Side-chain edits in a minibinder against a mycobacterial DUF732 protein

The target was a DUF732 domain-containing protein from Mycobacteriaceae.

Target sequence: MTRALVMVFAAGAAAGWMVPPAQADPVTYVNSVNVRGGFNFPSGDAAIAYGRGVCDKIAAGRSYGQIIGDIKVDVTGGDEGQANYLVGQVINELCPELIGPLRSSAGNYRPGAQ

Starting binder sequence: SRQEELEELIERISKIDNDDLFRVFLIVDDLFFGGPPLETLRQILKNVKRWFKRQPKDTPEIQEIFRRTIRIMKEEIAEKE

In silico complex, binder last:
Amino acid sequence: MTRALVMVFAAGAAAGWMVPPAQADPVTYVNSVNVRGGFNFPSGDAAIAYGRGVCDKIAAGRSYGQIIGDIKVDVTGGDEGQANYLVGQVINELCPELIGPLRSSAGNYRPGAQ
Amino acid sequence: SRQEELEELIERISKIDNDDLFRVFLIVDDLFFGGPPLETLRQILKNVKRWFKRQPKDTPEIQEIFRRTIRIMKEEIAEKE
Repeated sequence: MTRALVMVFAAGAAAGWMVPPAQADPVTYVNSVNVRGGFNFPSGDAAIAYGRGVCDKIAAGRSYGQIIGDIKVDVTGGDEGQANYLVGQVINELCPELIGPLRSSAGNYRPGAQ
Repeated sequence: SRQEELEELIERISKIDNDDLFRVFLIVDDLFFGGPPLETLRQILKNVKRWFKRQPKDTPEIQEIFRRTIRIMKEEIAEKE
């Protein structure tokens, strides 16, 4: 099973610009959460449900810093690096189209200031 | 120090409107707080290299940020091996 879905979009594209399209992939999300460890979701479905909730917060305009604060309370026990990792997996594998809004909301973020 | 390098990268990234650099920012922030374990760090490095390869060649600040990030990640990997 390949992440080949978007290769269809590149049919006939110039070889020098063939960029695999980003594709949301909940299986890769769960695998990356499990590889890091320490999140203690009761199941892969629970991890996906939480991550989709993060997507909803981004879409609703909640800022990056607020979302990190939520994750630190909800799942990482105050660990900001762990929270940042989860946000990265969410934006890479669950809702990549929301990276622009998330980035816009993170303009004044400083590590340790949350 | 490593912490100062990472904070400087975050500051430089904040000035550039680039989606892949924002993905790098999330990684650099993770590294600032101690970083992921070895296996996770190796997987993240593969992604960062892939994102670097797709950046325009004539973007020296973006190129430099990626080179520094990759160097730091390789150093972290070497320390954990």

All structures and changes in binding described here were computed, and none was checked by experiment.

The first mutant changed Pro37 to Asp and Gln43 to Glu, and it was a poorer predicted binder than the starting parent sequence. Gln43, in the binder's third helix, had rested against target Val35, which Glu43 only grazed. Loop position 37 traded a marginal contact with target Arg36 for one with Val35. Added negative charge near a nonpolar side chain may have been unfavorable.

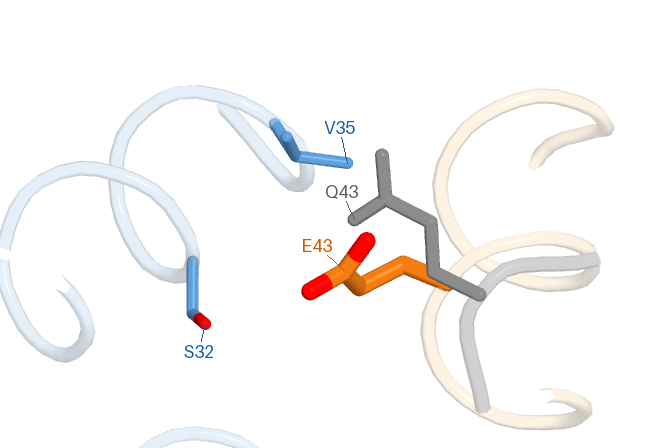
Gln43 to Glu beside target Ser32 and Val35, with the old side chain gray, the new one orange and target residues blue. Here and below, any dashes link polar atoms that lie close in one sampled model; the text counts only contacts that most of the models share.

Editing Phe32 to Met was predicted to destabilize the complex. The ring, on the second helix, had leaned on target Pro111, whereas methionine found no lasting partner. Binder Asp29 also lost its hydrogen bond to target Tyr109. Aromatic faces stack well on proline, and a flexible chain was probably a poor substitute.

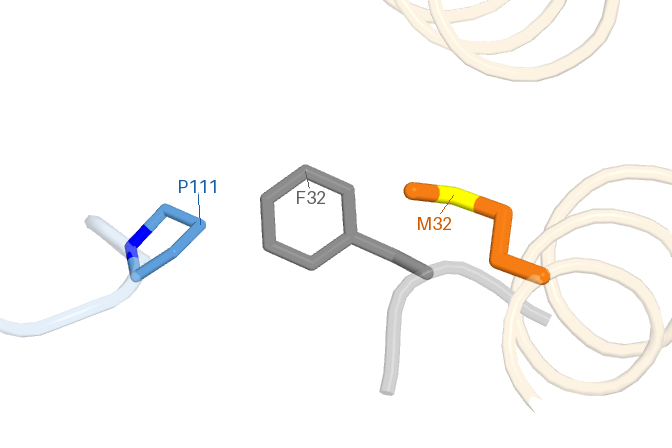
Phe32 to Met beside target Pro111.

The mutant carrying Asp30 to Ser and Trp51 to Phe greatly underperformed in silico. Asp30 had formed a salt bridge with target Arg36, while Trp51 only brushed target Asn92. The mutant could not be placed reliably on the target, so loss of the charge pair is a plausible but untested cause.

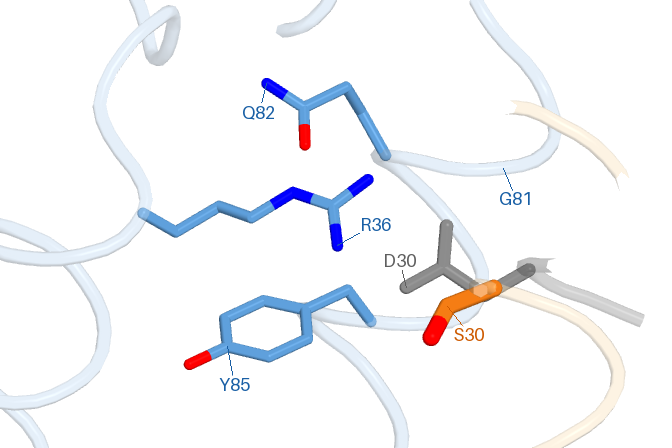
Asp30 to Ser with target Arg36, Gly81, Gln82 and Tyr85.

Changing Asn18 to Gln and Phe33 to Asn was predicted to be damaging. Position 18 stayed at the fringe of target Arg103. Phe33 had covered target Glu80, Gly81, Pro111 and Gly112, but Asn33 held none of them, and the binder shifted. Glycines leave backbone exposed, which likely suited a broad ring better than a small amide.

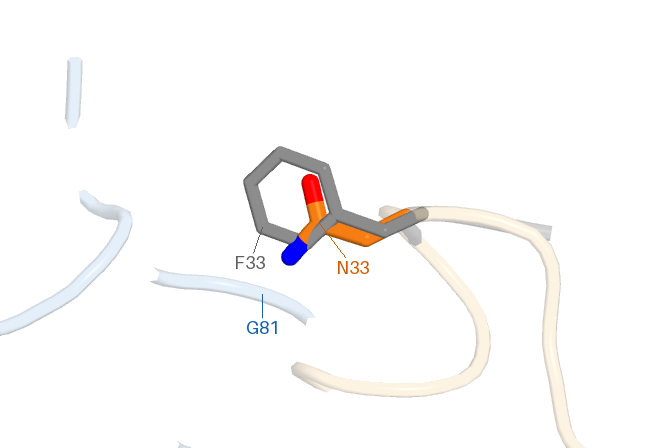
Phe33 to Asn near target Gly81, with the old binder overlaid on the new pose.

Asp30 to Phe together with Phe33 to Gln gave a much poorer predicted binder. Phe30 lay against target Arg36 and Tyr85 but could not replace the salt bridge, and Gln33 merely skimmed target Asp79. The binder moved, and its Asp29 lost a hydrogen bond to target Asn84. The new ring apparently did not make up for the charge and ring removed.

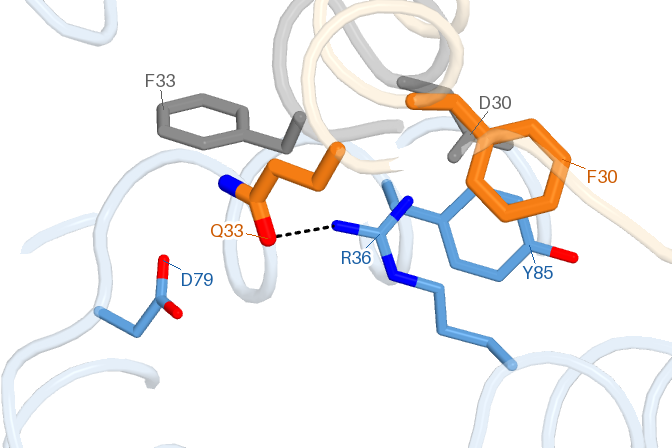
Asp30 to Phe and Phe33 to Gln near target Arg36, Asp79 and Tyr85, with the old binder overlaid on the new pose.

The pairing of Phe22 to Ile with Asp30 to Lys was predicted to destabilize the complex severely. No trustworthy pose emerged. In the parent sequence, Phe22 nestled among target Ile99, Leu102, Arg103 and Ala106. Isoleucine may have filled that space poorly, and lysine would have set a positive charge beside target Arg36.

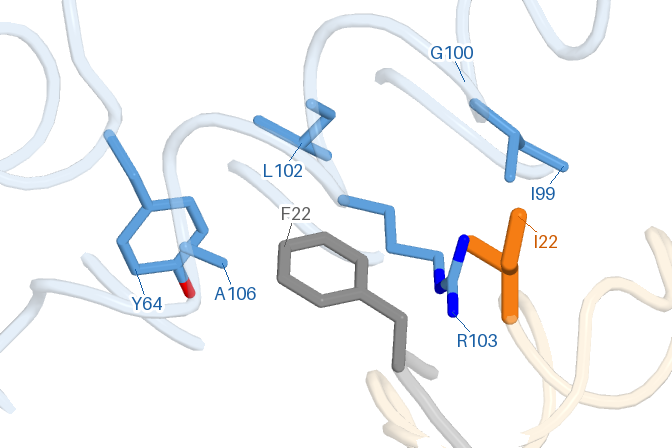
Phe22 to Ile among target Tyr64, Ile99, Leu102, Arg103 and Ala106.

With Asp30 to Asn and Pro36 to Tyr, the design underperformed badly in silico. Asn30 made a hydrogen bond to target Arg36 in place of the salt bridge, and binder position 36 left that arginine for target Tyr85. The pose shifted, separating binder Arg23 from target Asn92. Either the missing charge or a loop freed from proline's restraint could have been responsible.

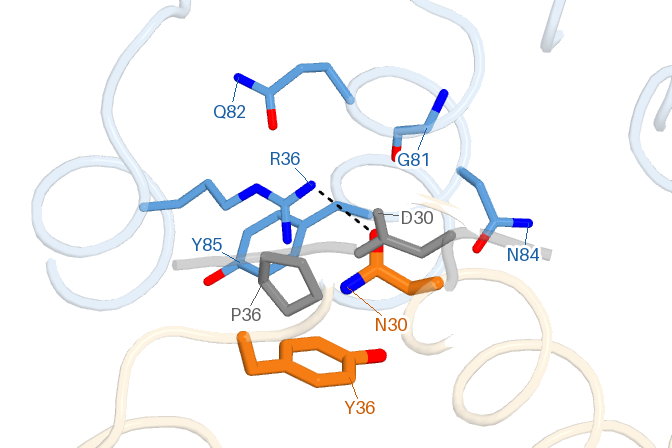
Asp30 to Asn and Pro36 to Tyr with target Arg36, Gly81, Asn84 and Tyr85.

Phe25 to Trp produced a poorer predicted binder. The larger ring still met target Tyr64 and Tyr109, but its neighbors were disturbed: binder Leu26 lost target Val87, and binder Asp29 gave up its hydrogen bond to Tyr109 while gaining contact with target Pro111. The extra bulk may have spoiled the local fit.

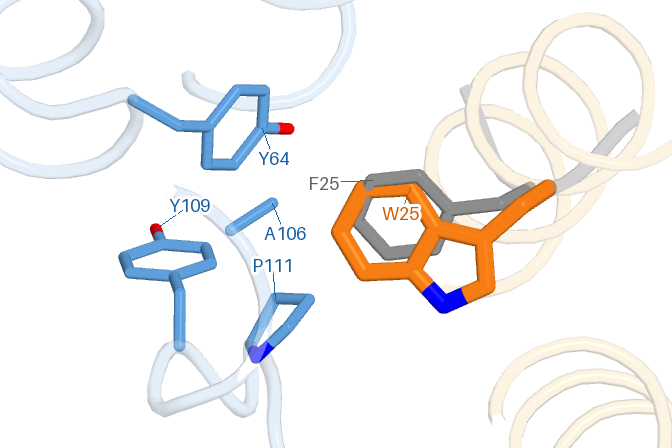
Phe25 to Trp with target Tyr64, Ala106, Tyr109 and Pro111.

Phe25 to Trp combined with Ile44 to His produced a better predicted binder, which became the parent sequence. Trp25 reached target Pro111 as well as Tyr64 and Tyr109, and His44 lay against target Tyr85 as isoleucine had. In the shifted pose, binder Glu39 met target Val35, binder Trp51 met target Asn92, and binder Asp29 no longer sat near the like charge of target Glu80. Since Trp25 alone had underperformed, His44 made the difference in this background, perhaps by reseating the binder.

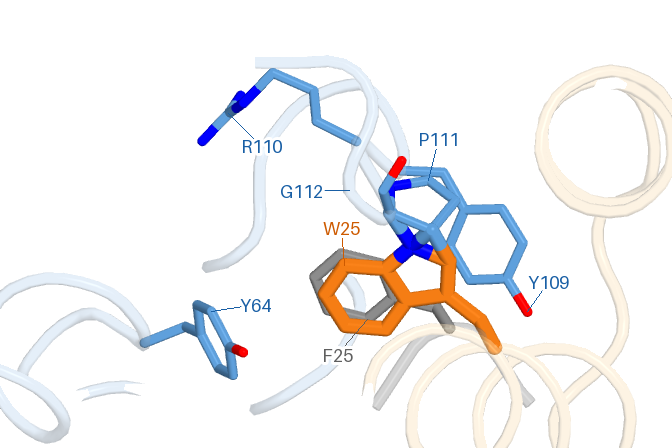
Phe25 to Trp with target Tyr64, Tyr109, Arg110, Pro111 and Gly112.

On this new parent sequence, Ile13 to Met with Phe22 to Tyr was predicted to be very damaging. Position 13 had no persistent target contact in either form. Tyr22 kept target Ile99, Leu102 and Arg103 but lost Ala106, and binder Trp25 slipped off target Tyr109. A hydroxyl is costly to bury without a partner, which may explain the result.

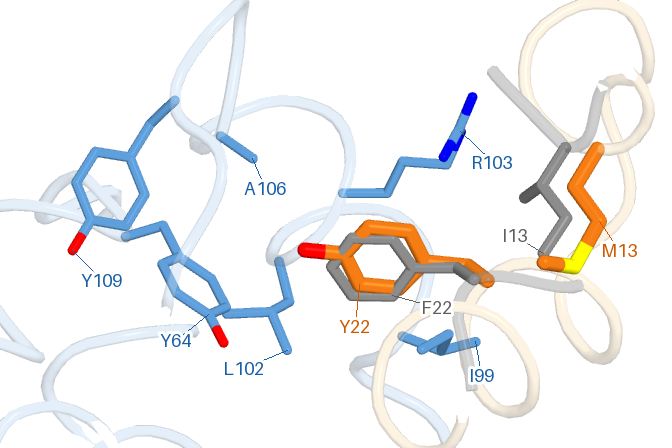
Phe22 to Tyr and Ile13 to Met with target Ile99, Leu102, Arg103, Ala106 and Tyr109.

The next mutant, Phe22 to Gln plus Gln43 to Phe, was a far poorer predicted binder. Its placement was too uncertain for contacts to be read. A polar amide was probably ill suited to the largely nonpolar site around target Ile99 and Leu102, though a bulky ring near target Ser32 and Val35 could also have contributed.

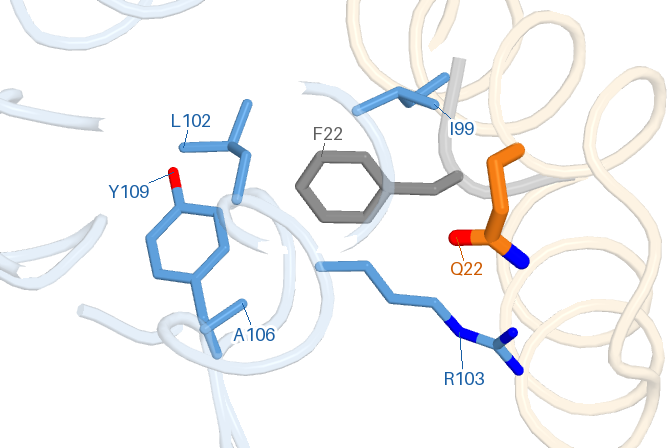
Phe22 to Gln among target Ile99, Leu102, Arg103, Ala106 and Tyr109.

Editing Asp17 to Trp and Phe22 to Tyr was predicted to destabilize the complex strongly. Trp17 lay along target Arg103, where aspartate had made a salt bridge, and Tyr22 again lost target Ala106. The recurrence cast suspicion on the tyrosine without isolating it.

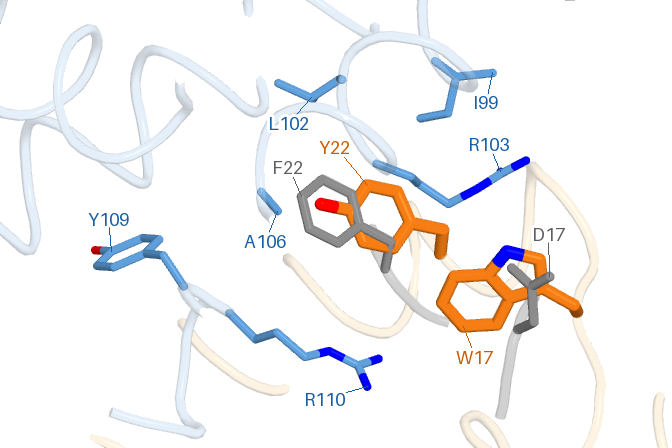
Phe22 to Tyr and Asp17 to Trp with target Ile99, Leu102, Arg103 and Ala106.

The single edit Gln43 to His underperformed in silico by a wide margin. Histidine left target Ser32 and Val35 and hydrogen-bonded to target Glu93. As the binder shifted, its Arg23 and Asp29 lost hydrogen bonds to target Asn92 and Asn84, respectively. The new bond seems to have come at the expense of the wider interface.

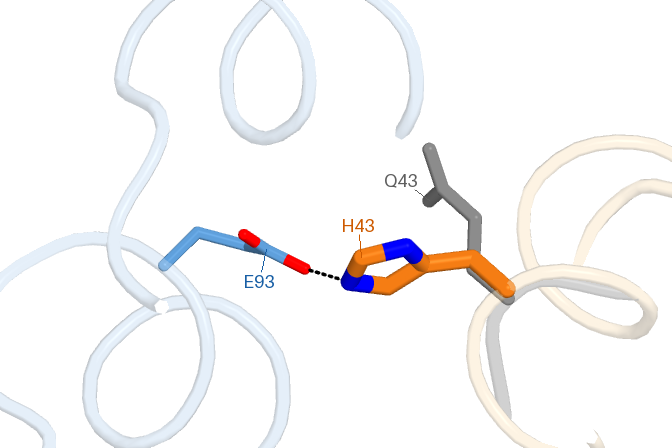
Gln43 to His near target Glu93, with the old binder overlaid on the new pose.

Phe22 to Trp alongside Arg23 to Trp was predicted to be highly damaging. Arg23 had hydrogen-bonded to target Asn92 and the backbone of target Pro96. With no dependable model of the mutant complex, crowding by adjacent large rings and loss of those bonds remained only possible explanations.

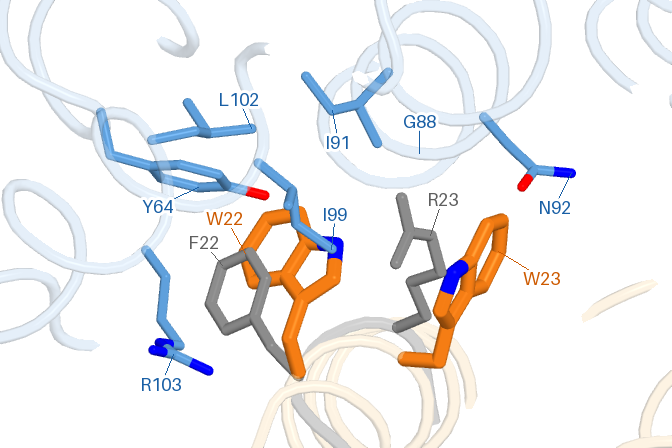
Phe22 to Trp and Arg23 to Trp with target Tyr64, Asn92, Ile99, Leu102 and Arg103.

The mutant with Trp25 to Tyr and Asp29 to Val greatly outperformed the parent sequence in silico and replaced it. Tyr25 made only glancing contact with target Tyr109 and Pro111. Asp29 had hydrogen-bonded to target Asn84 and the Gly112 backbone, whereas Val29 fitted against Asn84 and Pro111. Binder Phe33 regained target Glu80 and Gly81, and binder Asp30 met target Tyr85, although binder Arg23 lost its hydrogen bonds. Valine plausibly avoided the cost of stripping water from a carboxylate, but neither edit was tested alone.

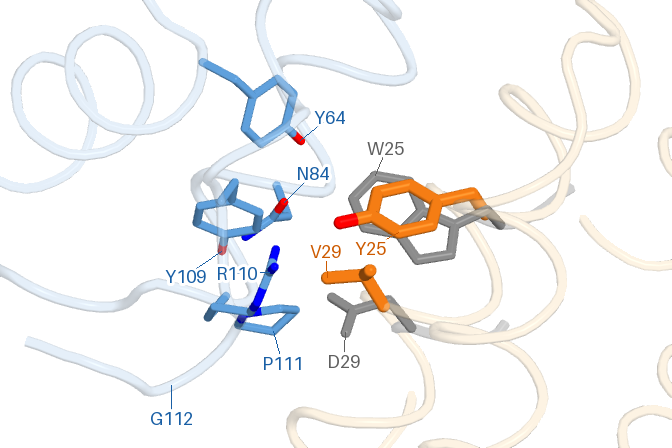
Trp25 to Tyr and Asp29 to Val with target Tyr64, Asn84, Tyr109, Pro111 and Gly112.

Combining Phe22 to Tyr with Gln43 to Lys yielded a much poorer predicted binder. Once more, Tyr22 missed target Ala106. Lys43 lost the light contacts glutamine had made, and binder His44 parted from target Tyr85. Trouble at either end of the interface could have accounted for this.

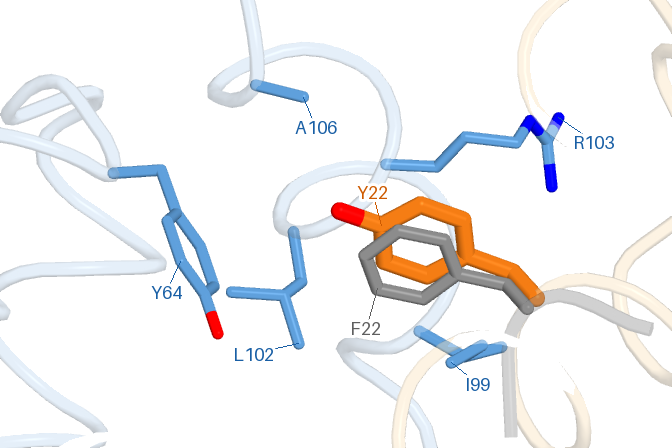
Phe22 to Tyr among target Tyr64, Ile99, Leu102, Arg103 and Ala106.

Met73 to Leu was predicted to stabilize the complex and was carried into the parent sequence. Neither side chain, in the fourth helix, engaged the target, and the only gain was binder Glu39 returning to target Val35. The contacts did not readily explain the result, though leucine may have improved the binder's internal packing.

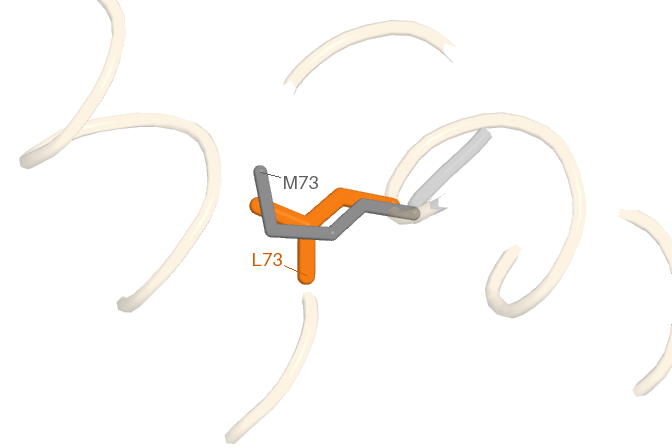
Met73 to Leu, with no target residue near enough to be drawn.

Changing Phe22 to Glu and Val29 to His was predicted to be severely damaging. Glu22 gained a salt bridge with target Arg103 but lost Leu102 and Ala106. His29 exchanged target Asn84 for Tyr109, and binder Phe33 lost target Gly112. The added charge pair apparently could not repay the lost packing.

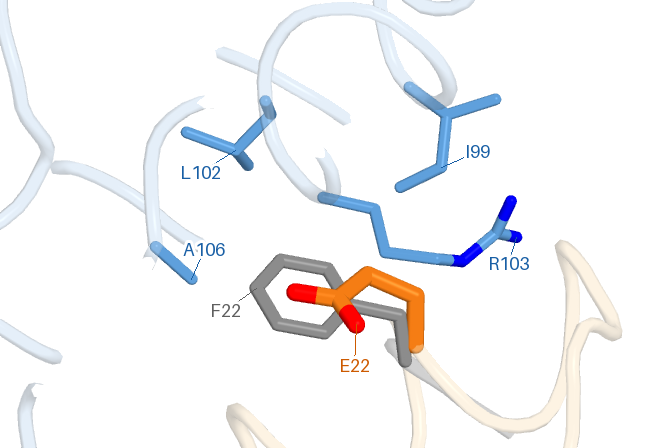
Phe22 to Glu among target Ile99, Leu102, Arg103 and Ala106.

Asp17 to Tyr was predicted to be tolerated, with no clear change, so the parent sequence was kept. The ring rested on target Arg103 in place of the salt bridge. Binder Asp19 also paired with that arginine, which may have made the charge at position 17 dispensable.

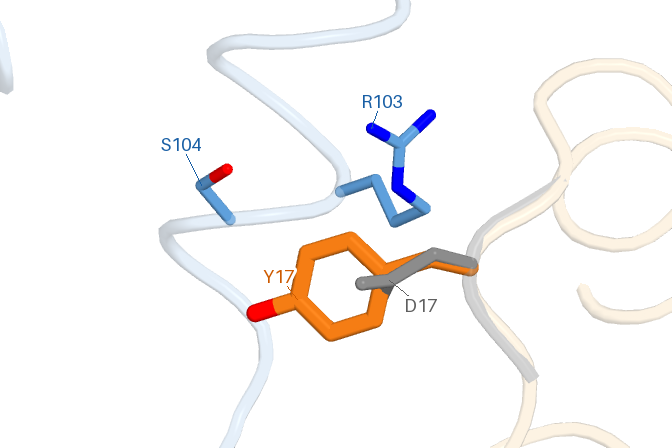
Asp17 to Tyr beside target Arg103 and Ser104.

The best design overall was a far better predicted binder than the start, with a confidently modelled interface. Its net edits were Phe25 to Tyr, Asp29 to Val, Ile44 to His and Met73 to Leu.

Final binder sequence: SRQEELEELIERISKIDNDDLFRVYLIVVDLFFGGPPLETLRQHLKNVKRWFKRQPKDTPEIQEIFRRTIRILKEEIAEKE

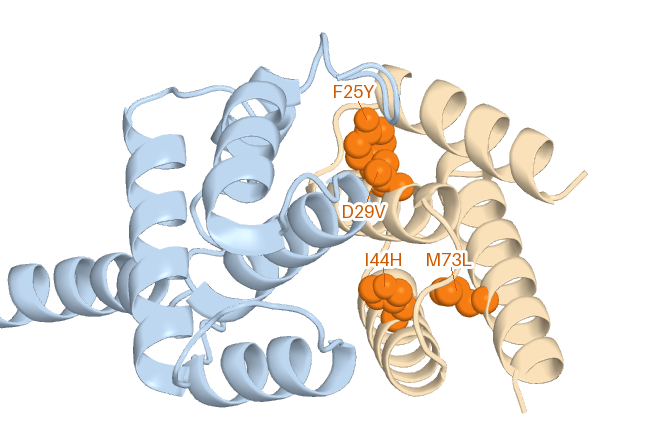
The whole final complex, with the target pale blue, the binder pale orange and side chains that differ from the start as orange spheres.

The predictions favored an interface carried by the binder's second helix, with Phe22 among target Ile99, Leu102, Arg103 and Ala106, and Asp30 paired with target Arg36. Every mutant that replaced either fared far worse, even with tyrosine at 22 or asparagine at 30, although each carried a second edit. They also favored phenylalanine at binder positions 32 and 33, over target Pro111 and the nearby glycines. In between, the best combination was Tyr25, which in the final model lay against target Tyr64 and Tyr109, with a small nonpolar Val29 against target Asn84 and Pro111.

Outside that helix, the predictions favored binder His44 against target Tyr85, glutamine at 43 and leucine at 73, while position 17 accepted aspartate or tyrosine. They argued against histidine at 43, against removing the negative charge at 30, and against giving up aromatic packing, even where a new polar contact formed in its place.